Editing a minibinder against a Campylobacter alanine-zipper protein

A lone cysteine, set among leucines and a valine, marks the binding site on the target, an alanine-zipper protein from Campylobacter. The sequence used here may be just one domain of it. Every structure below is a model, and every verdict on binding is a prediction drawn from that model, with nothing measured.

Target sequence: MEKEQIIEVEIPNRLSGKMKRDGIERIARALPKATEDNMGDIPLWLLYDLAIVCYELNLQEELQKVLIEIQMNLEMKQEAKEMKIKADLAEQRAERAEQKAKEAKQIYQQAKSFMERMEKKYGV

Starting minibinder, 93 residues: SKEELKELFEKLKNTDDDDEIKSLTRRMYDILKASGNLDDIQLVLNLFSDFAKEEGFDEVAEALDDIAKNRKGSIGSRIFMVVVVIYLFFRGR

A model of the two together, with the target as the first chain:
Amino acid sequence: MEKEQIIEVEIPNRLSGKMKRDGIERIARALPKATEDNMGDIPLWLLYDLAIVCYELNLQEELQKVLIEIQMNLEMKQEAKEMKIKADLAEQRAERAEQKAKEAKQIYQQAKSFMERMEKKYGV
Amino acid sequence: SKEELKELFEKLKNTDDDDEIKSLTRRMYDILKASGNLDDIQLVLNLFSDFAKEEGFDEVAEALDDIAKNRKGSIGSRIFMVVVVIYLFFRGR
Repeated sequence: MEKEQIIEVEIPNRLSGKMKRDGIERIARALPKATEDNMGDIPLWLLYDLAIVCYELNLQEELQKVLIEIQMNLEMKQEAKEMKIKADLAEQRAERAEQKAKEAKQIYQQAKSFMERMEKKYGV
Repeated sequence: SKEELKELFEKLKNTDDDDEIKSLTRRMYDILKASGNLDDIQLVLNLFSDFAKEEGFDEVAEALDDIAKNRKGSIGSRIFMVVVVIYLFFRGR
């Protein structure tokens, strides 16, 4: 195999039966938008249907391109999820640091007030 | 090969055999791919748009008309797009 990595994508077998009218119209509306720029702008749900068509028509070069686009789409989704987790953790750490700073400021204010009272009372 | 494309489309209109739909659609793809001719692609789009309108699939016909007007993308991607819609339509009706 030219690639060591196997793409394991579970593709629904919709085309083993007749597609409903609403499904055909939905796909027809999406295709012109998806092809205006390139295949990379095709939504994932449509990429699955394209893969099925390529497989059934034995369009192997096109199938490989569609499977690569599916894999890239899934990887970007995972990366976005990981970035969100990191951002949430960073926000949590910032909130804890802010709370600790408030507590330290309160302690400092109390100590400063005490030292000022001691200076007034016993100072010269 | 416009004559063959017209003949293939007529056969597509008159069959509900999934294996025949597959072989006819694959043959249309091969002809369009080999010719790389925008006129042949336009012929197929016109035949399909007219048939979709006749069958009451107005949104499919509108999408096909949009594909015909939009000349963006490679000839190969346009052929692929047309063939996908044909296959999905005839397998799904």

The binder lays helix 5 along a largely hydrophobic face of the target. Helix 2 flanks it near target L57 and L59, and helix 4 near target A28 and P32. Each variant is made from the best design so far, called the template, and compared with it.

The first variant is T25I+Y29K+N70K+V83I. In helix 2, binder T25 rests against target L57, while Y29 leans on target L59 and hydrogen bonds to target E62. Binder N70, in a loop, has no steady partner, and V83 in helix 5 grazes target L57. Predicted binding is about the same, and the template stays. I25 and K29 keep the leucine contacts, the bond to E62 goes, and K70 reaches target P32. Small gains and losses may cancel.

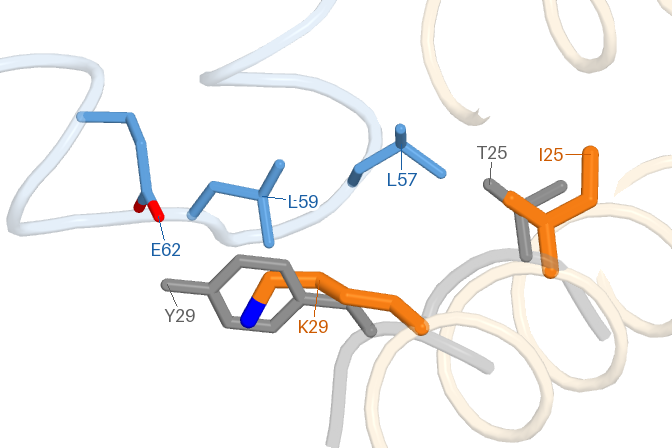
Binder edits Y29K+T25I beside target L57, L59 and E62, with old side chains in gray, new ones in orange and target residues in blue. In every panel, a dashed line is a polar contact in that particular model; the discussion ignores those that don't recur across predictions.

Next is F57L+V84I+G92Y+R93D. Binder loop residue F57 lies against target R21, and V84 in helix 5 against target L50 and V53. At the binder's tail, G92 and R93 only brush the target around I24. The edits leave predicted binding essentially unchanged and are dropped. The new leucine nearly loses R21, but D93 forms a salt bridge to it, which may compensate. I84 keeps the valine's partners, and Y92 meets target L15 and hydrogen bonds to target E56.

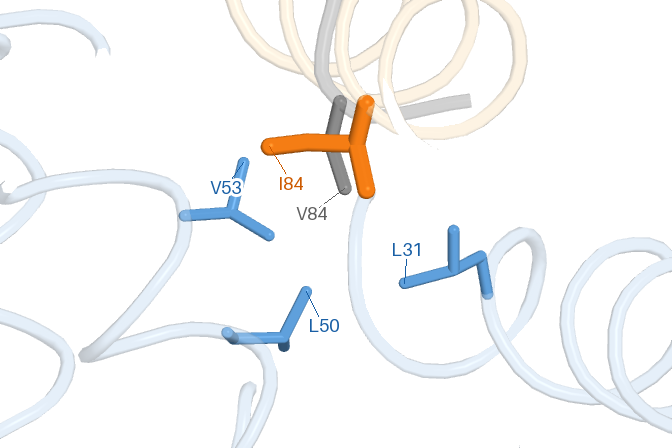
Binder edit V84I with target L31, L50 and V53.

In R26V+N70Y+Y87K+F90E, two edits fall on binder contact residues. R26 in helix 2 hydrogen bonds to the backbone of target L57 and N58 and touches L59. Y87 in helix 5 lies across target V53, E56 and L57, hydrogen bonding to E56. Binder N70 and F90 have no lasting contacts. The variant is predicted to weaken binding and is set aside. It cannot be placed reliably on the target, so no new contacts can be read. Losing R26 or Y87 is a plausible cause, though neither edit is isolated.

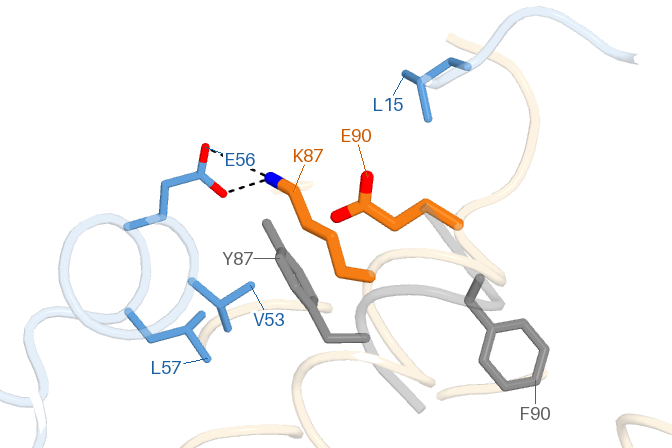
Binder edits Y87K+F90E with target L15, V53, E56 and L57.

D66M replaces a helix 4 aspartate that has no steady partner on the target. Predicted binding holds level, so the template stands. The methionine reaches target P32, but this contact at the rim seems to add little.

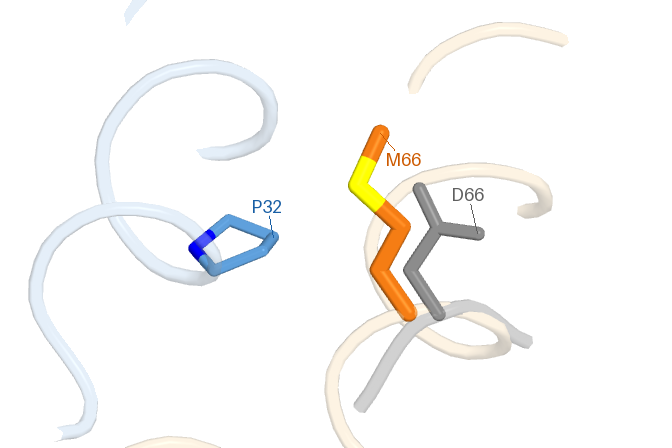
Binder edit D66M with target P32.

T25V+G56P+A63P+K72R comes next. Binder T25 touches target L57, the backbone of loop residue G56 hydrogen bonds to target R21, A63 in helix 4 sits on target A28, and loop residue K72 skims target E36. No real change in binding is predicted, and nothing is kept. V25 retains its contact, P56 trades the hydrogen bond for packing against R21, P63 touches target A28 and R29, and R72 grazes target T35. Binder E59 loses its salt bridge to R29. These flanking positions appear tolerant.

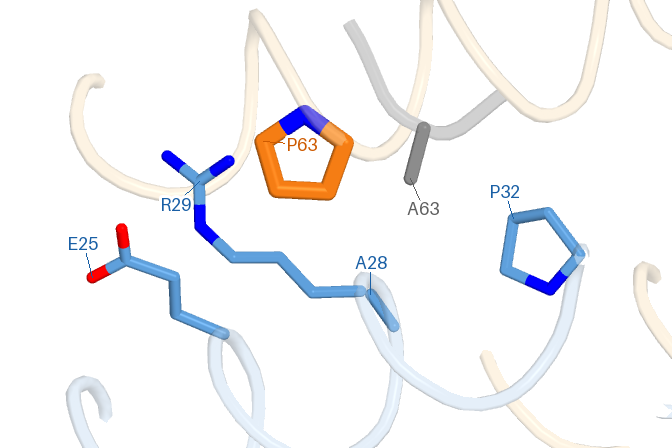
Binder edit A63P with target E25, A28, R29 and P32.

Y29F+F89L+R91K+R93H returns to binder Y29, the partner of target L59 and E62. In helix 5, F89 touches target I24 and R91 forms a salt bridge with target E56, while terminal R93 just reaches I24. Predicted binding stays about where it is, as does the template. F29 touches both partners without the hydrogen bond, L89 has no steady contact, and H93 brushes target K18. K91 keeps the salt bridge and adds packing and a backbone hydrogen bond at target L15, perhaps offsetting the losses.

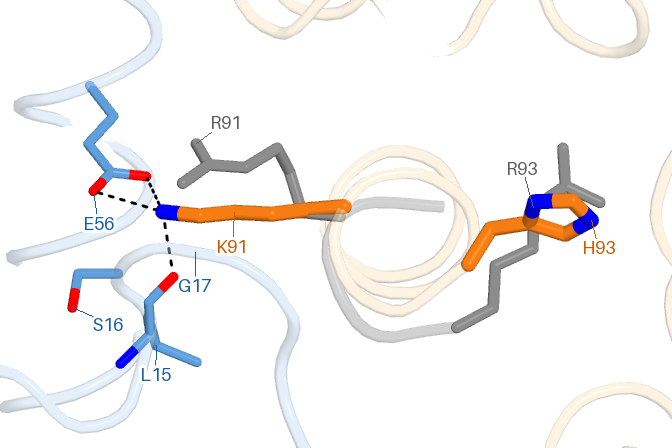
Binder edits R91K+R93H with target L15, S16, G17 and E56.

F80N changes a helix 5 phenylalanine that nestles among target L50, C54, L59 and E62. This edit is predicted to weaken binding, so F80 stays. The asparagine touches E62 and hydrogen bonds to it, but no longer reaches the leucines or the cysteine. A polar bond is probably poor compensation for vacating a hydrophobic pocket.

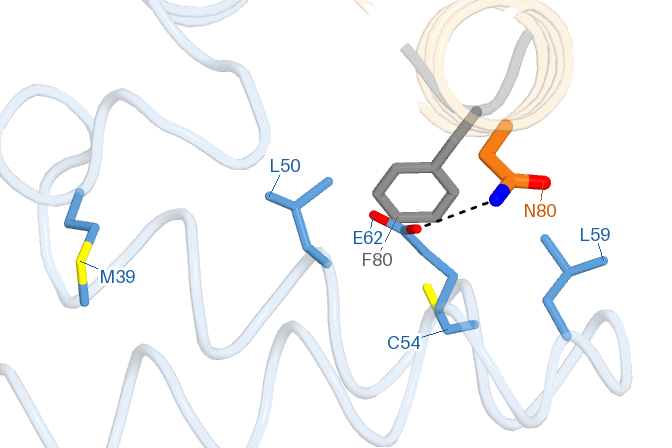
Binder edit F80N with target M39, L50, C54, L59 and E62.

The next variant is F57Y+D66M+M81Q+G92S. Binder F57 rests on target R21, and D66 has no steady partner. In helix 5, M81 contacts target L31 and T35, and G92 lies loosely by target K18, M19, K20 and I24. Together the edits are predicted to strengthen binding, and all four enter the template. Y57 stays on R21, M66 makes no steady contact, Q81 touches target L31 and P32, and S92 sits against M19 and hydrogen bonds to its backbone. Binder R91 and R93 also gain hydrogen bonds to target G17 and K18, although some contacts elsewhere lapse. A closer fit between the binder's tail and this target loop may explain the gain, but no single edit can be credited.

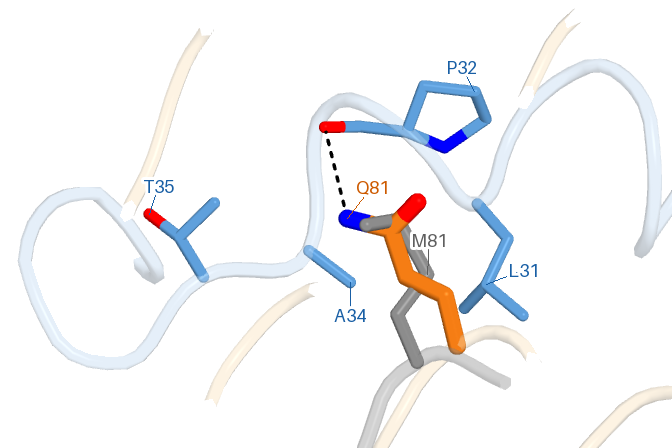
Binder edit M81Q with target L31, P32, A34 and T35.

V85L lengthens a helix 5 side chain that, in the new template, touches target A28. The prediction is for stronger binding, and the edit is carried forward. L85 spans target A28 and L31, probably filling space that valine leaves open. Nearby, binder E59 regains its salt bridge to target R29 and M66 settles on target P32, while binder K33 loses its bridge to target E62.

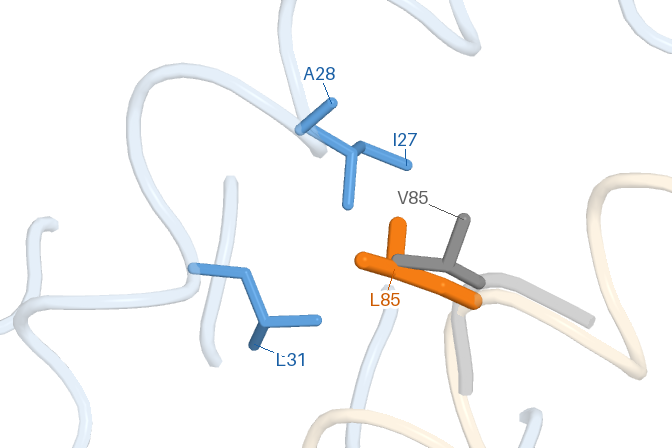
Binder edit V85L with target I27, A28 and L31.

E59A removes a helix 4 glutamate that pairs with target R29 but also lies against the like-charged target E25. Predicted binding hardly moves, and E59 remains. Alanine still touches both residues. The attraction and repulsion it removes may roughly balance.

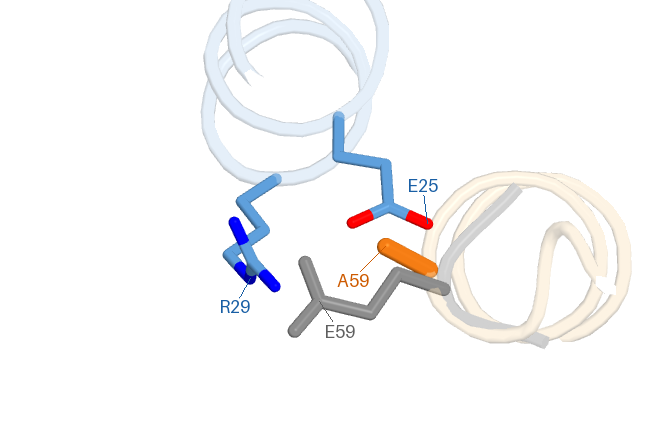
Binder edit E59A with target E25 and R29.

S77M replaces a serine early in helix 5 that hydrogen bonds to the backbone of target E36. It is predicted to strengthen binding and joins the template. The methionine rests on target A34. Around it, binder K72 meets target T35, S74 hydrogen bonds to target D37, and F80 adds target M39, while binder Q81 lets go of target P32. Broader contact with this target loop likely outweighs the lost hydrogen bonds.

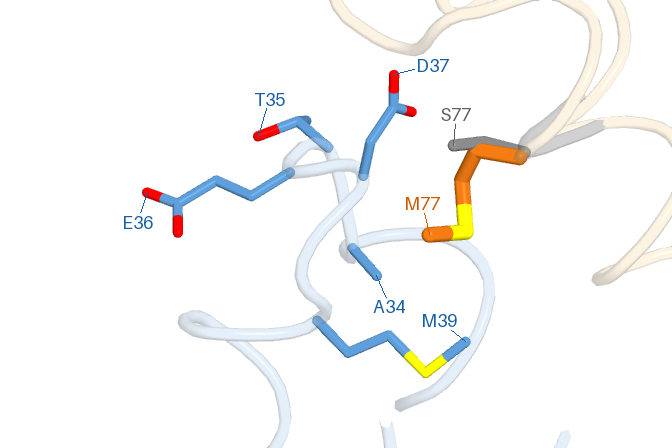
Binder edit S77M with target A34, T35, E36, D37 and M39.

Y87T swaps the binder tyrosine that covers target V53, E56 and L57 and hydrogen bonds to E56. The edit is predicted to weaken binding sharply and is discarded. Threonine reaches only V53. It has a hydroxyl too, but seems too short to deliver it to E56 or to replace the ring's broad surface.

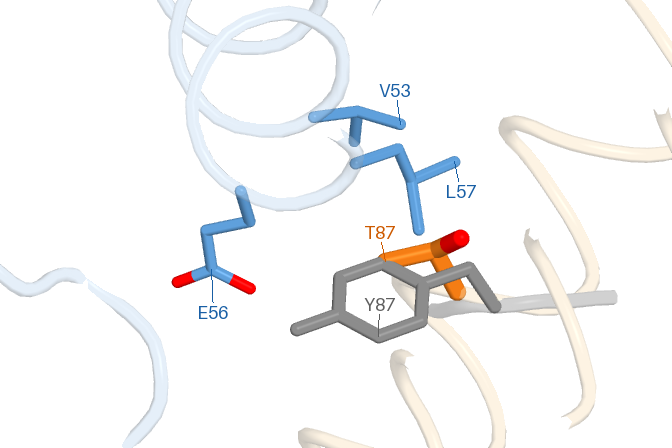
Binder edit Y87T with target V53, E56 and L57.

G56V+M66I+Y87W+L88Q alters that tyrosine again, along with binder G56, bonded to target R21, and M66, which lies on target P32. Binder L88 in helix 5 sits among target L15, I27 and V53. Predicted binding weakens greatly, and the template is retained. The binder shifts on the target, and none of the new side chains holds a steady contact. A polar glutamine in a hydrophobic cluster and a bulkier ring at 87 are both suspects, but the edits cannot be separated.

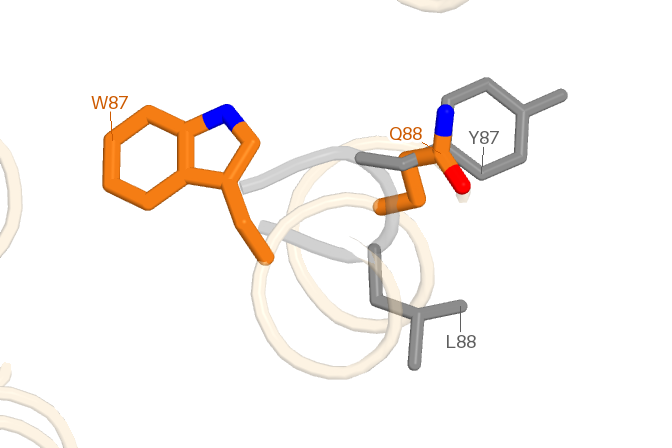
Binder edits L88Q+Y87W, with the old binder laid onto the new pose and no target residue near enough to draw.

F80W enlarges the binder ring now surrounded by target M39, L50, C54, L59 and E62. Much weaker binding is predicted, so phenylalanine stays. Tryptophan keeps L50, C54 and E62 and reaches target V66, but loses M39 and L59. Taken with F80N, this suggests a pocket that selects for shape as well as hydrophobicity.

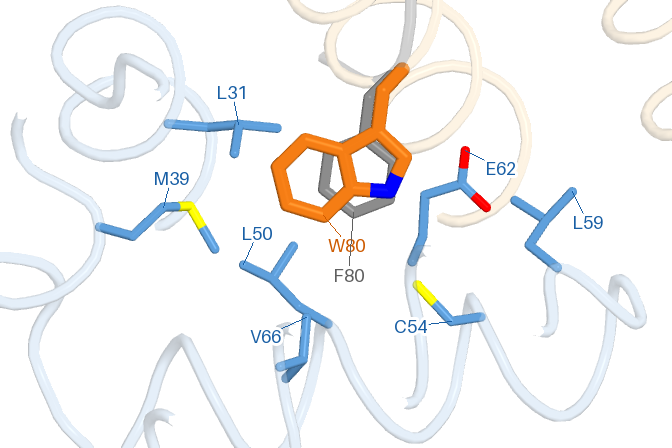
Binder edit F80W with target L31, M39, L50, C54, L59, E62 and V66.

D58Q neutralizes a helix 4 aspartate that only grazes target R21. It makes no appreciable difference to predicted binding and is not kept. Glutamine grazes R21 in the same way, so the position is probably too peripheral for its charge to matter much.

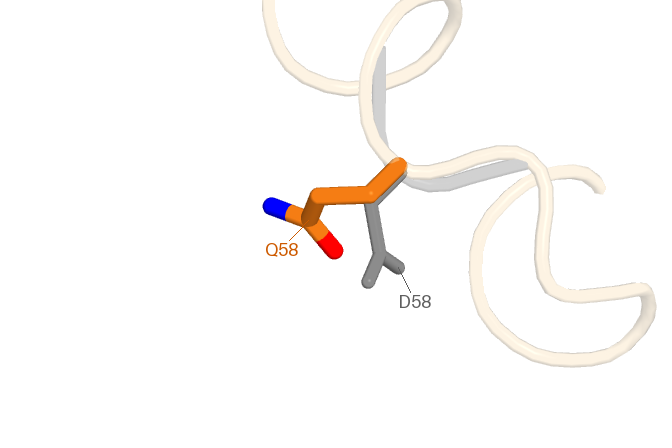
Binder edit D58Q, with no target residue near enough to draw.

Y57I replaces the binder loop tyrosine that lies against target R21. The edit is predicted to weaken binding by a wide margin, and Y57 stays. Isoleucine finds no steady contact, and neighboring G56 loses its backbone hydrogen bond to R21. A flat ring probably helps hold the arginine in place. The earlier leucine here also loosens that contact, yet without a net penalty, possibly because its variant supplies D93 as another partner for R21.

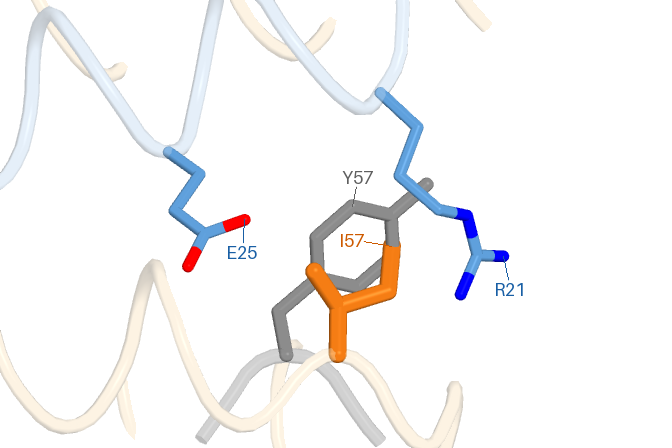
Binder edit Y57I with target R21 and E25.

E59Y puts a ring in place of the binder glutamate between target E25 and R29. Predicted binding is much the same, and the template is unchanged. The tyrosine spreads over target R21, I24, E25 and A28 but gives up the salt bridge. As with alanine, this position seems to accept quite different chemistry to little effect.

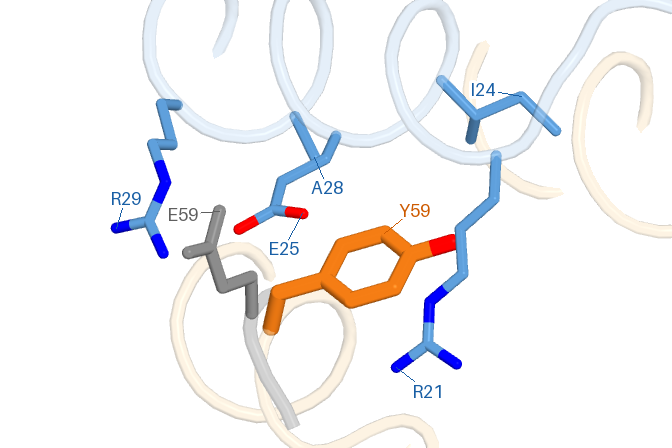
Binder edit E59Y with target R21, I24, E25, A28 and R29.

The best design carries F57Y+D66M+S77M+M81Q+V85L+G92S. It is predicted to bind far more strongly than the start, and its interface is modelled with confidence.

Final sequence: SKEELKELFEKLKNTDDDDEIKSLTRRMYDILKASGNLDDIQLVLNLFSDFAKEEGYDEVAEALDMIAKNRKGSIGMRIFQVVVLIYLFFRSR

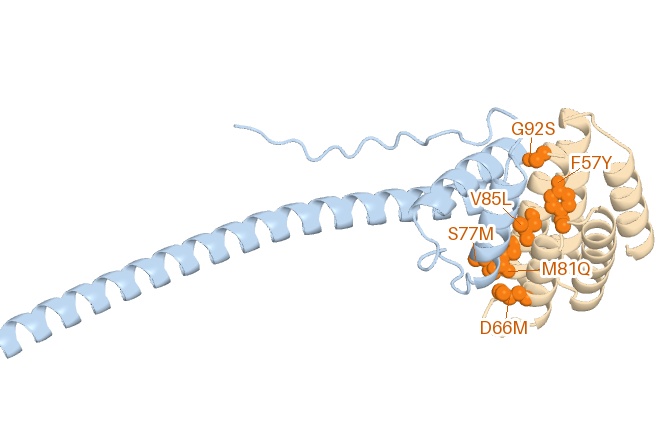
The whole final complex, with the target in pale blue, the binder in pale orange and side chains that differ from the start as orange spheres.

The predictions favor a binder whose helix 5 carries the interface. Position 80 suits phenylalanine, in the pocket around target C54, and position 87 suits tyrosine, covering target V53 and L57 while bonding to E56. Longer hydrophobic side chains help at 85, where leucine spans target A28 and L31, and at 77, where methionine meets target A34. Outside that helix, an aromatic ring at 57 is favored against target R21. Leucine at 88, glutamine at 81 and serine at 92 fit the best model, though their support comes only from combined edits.

The helix 4 positions 58, 59 and 66 offer little predicted gain when edited alone. The changes to avoid are a small polar residue or an oversized ring at 80, a short side chain at 87, and removing the ring at 57 without giving target R21 another partner.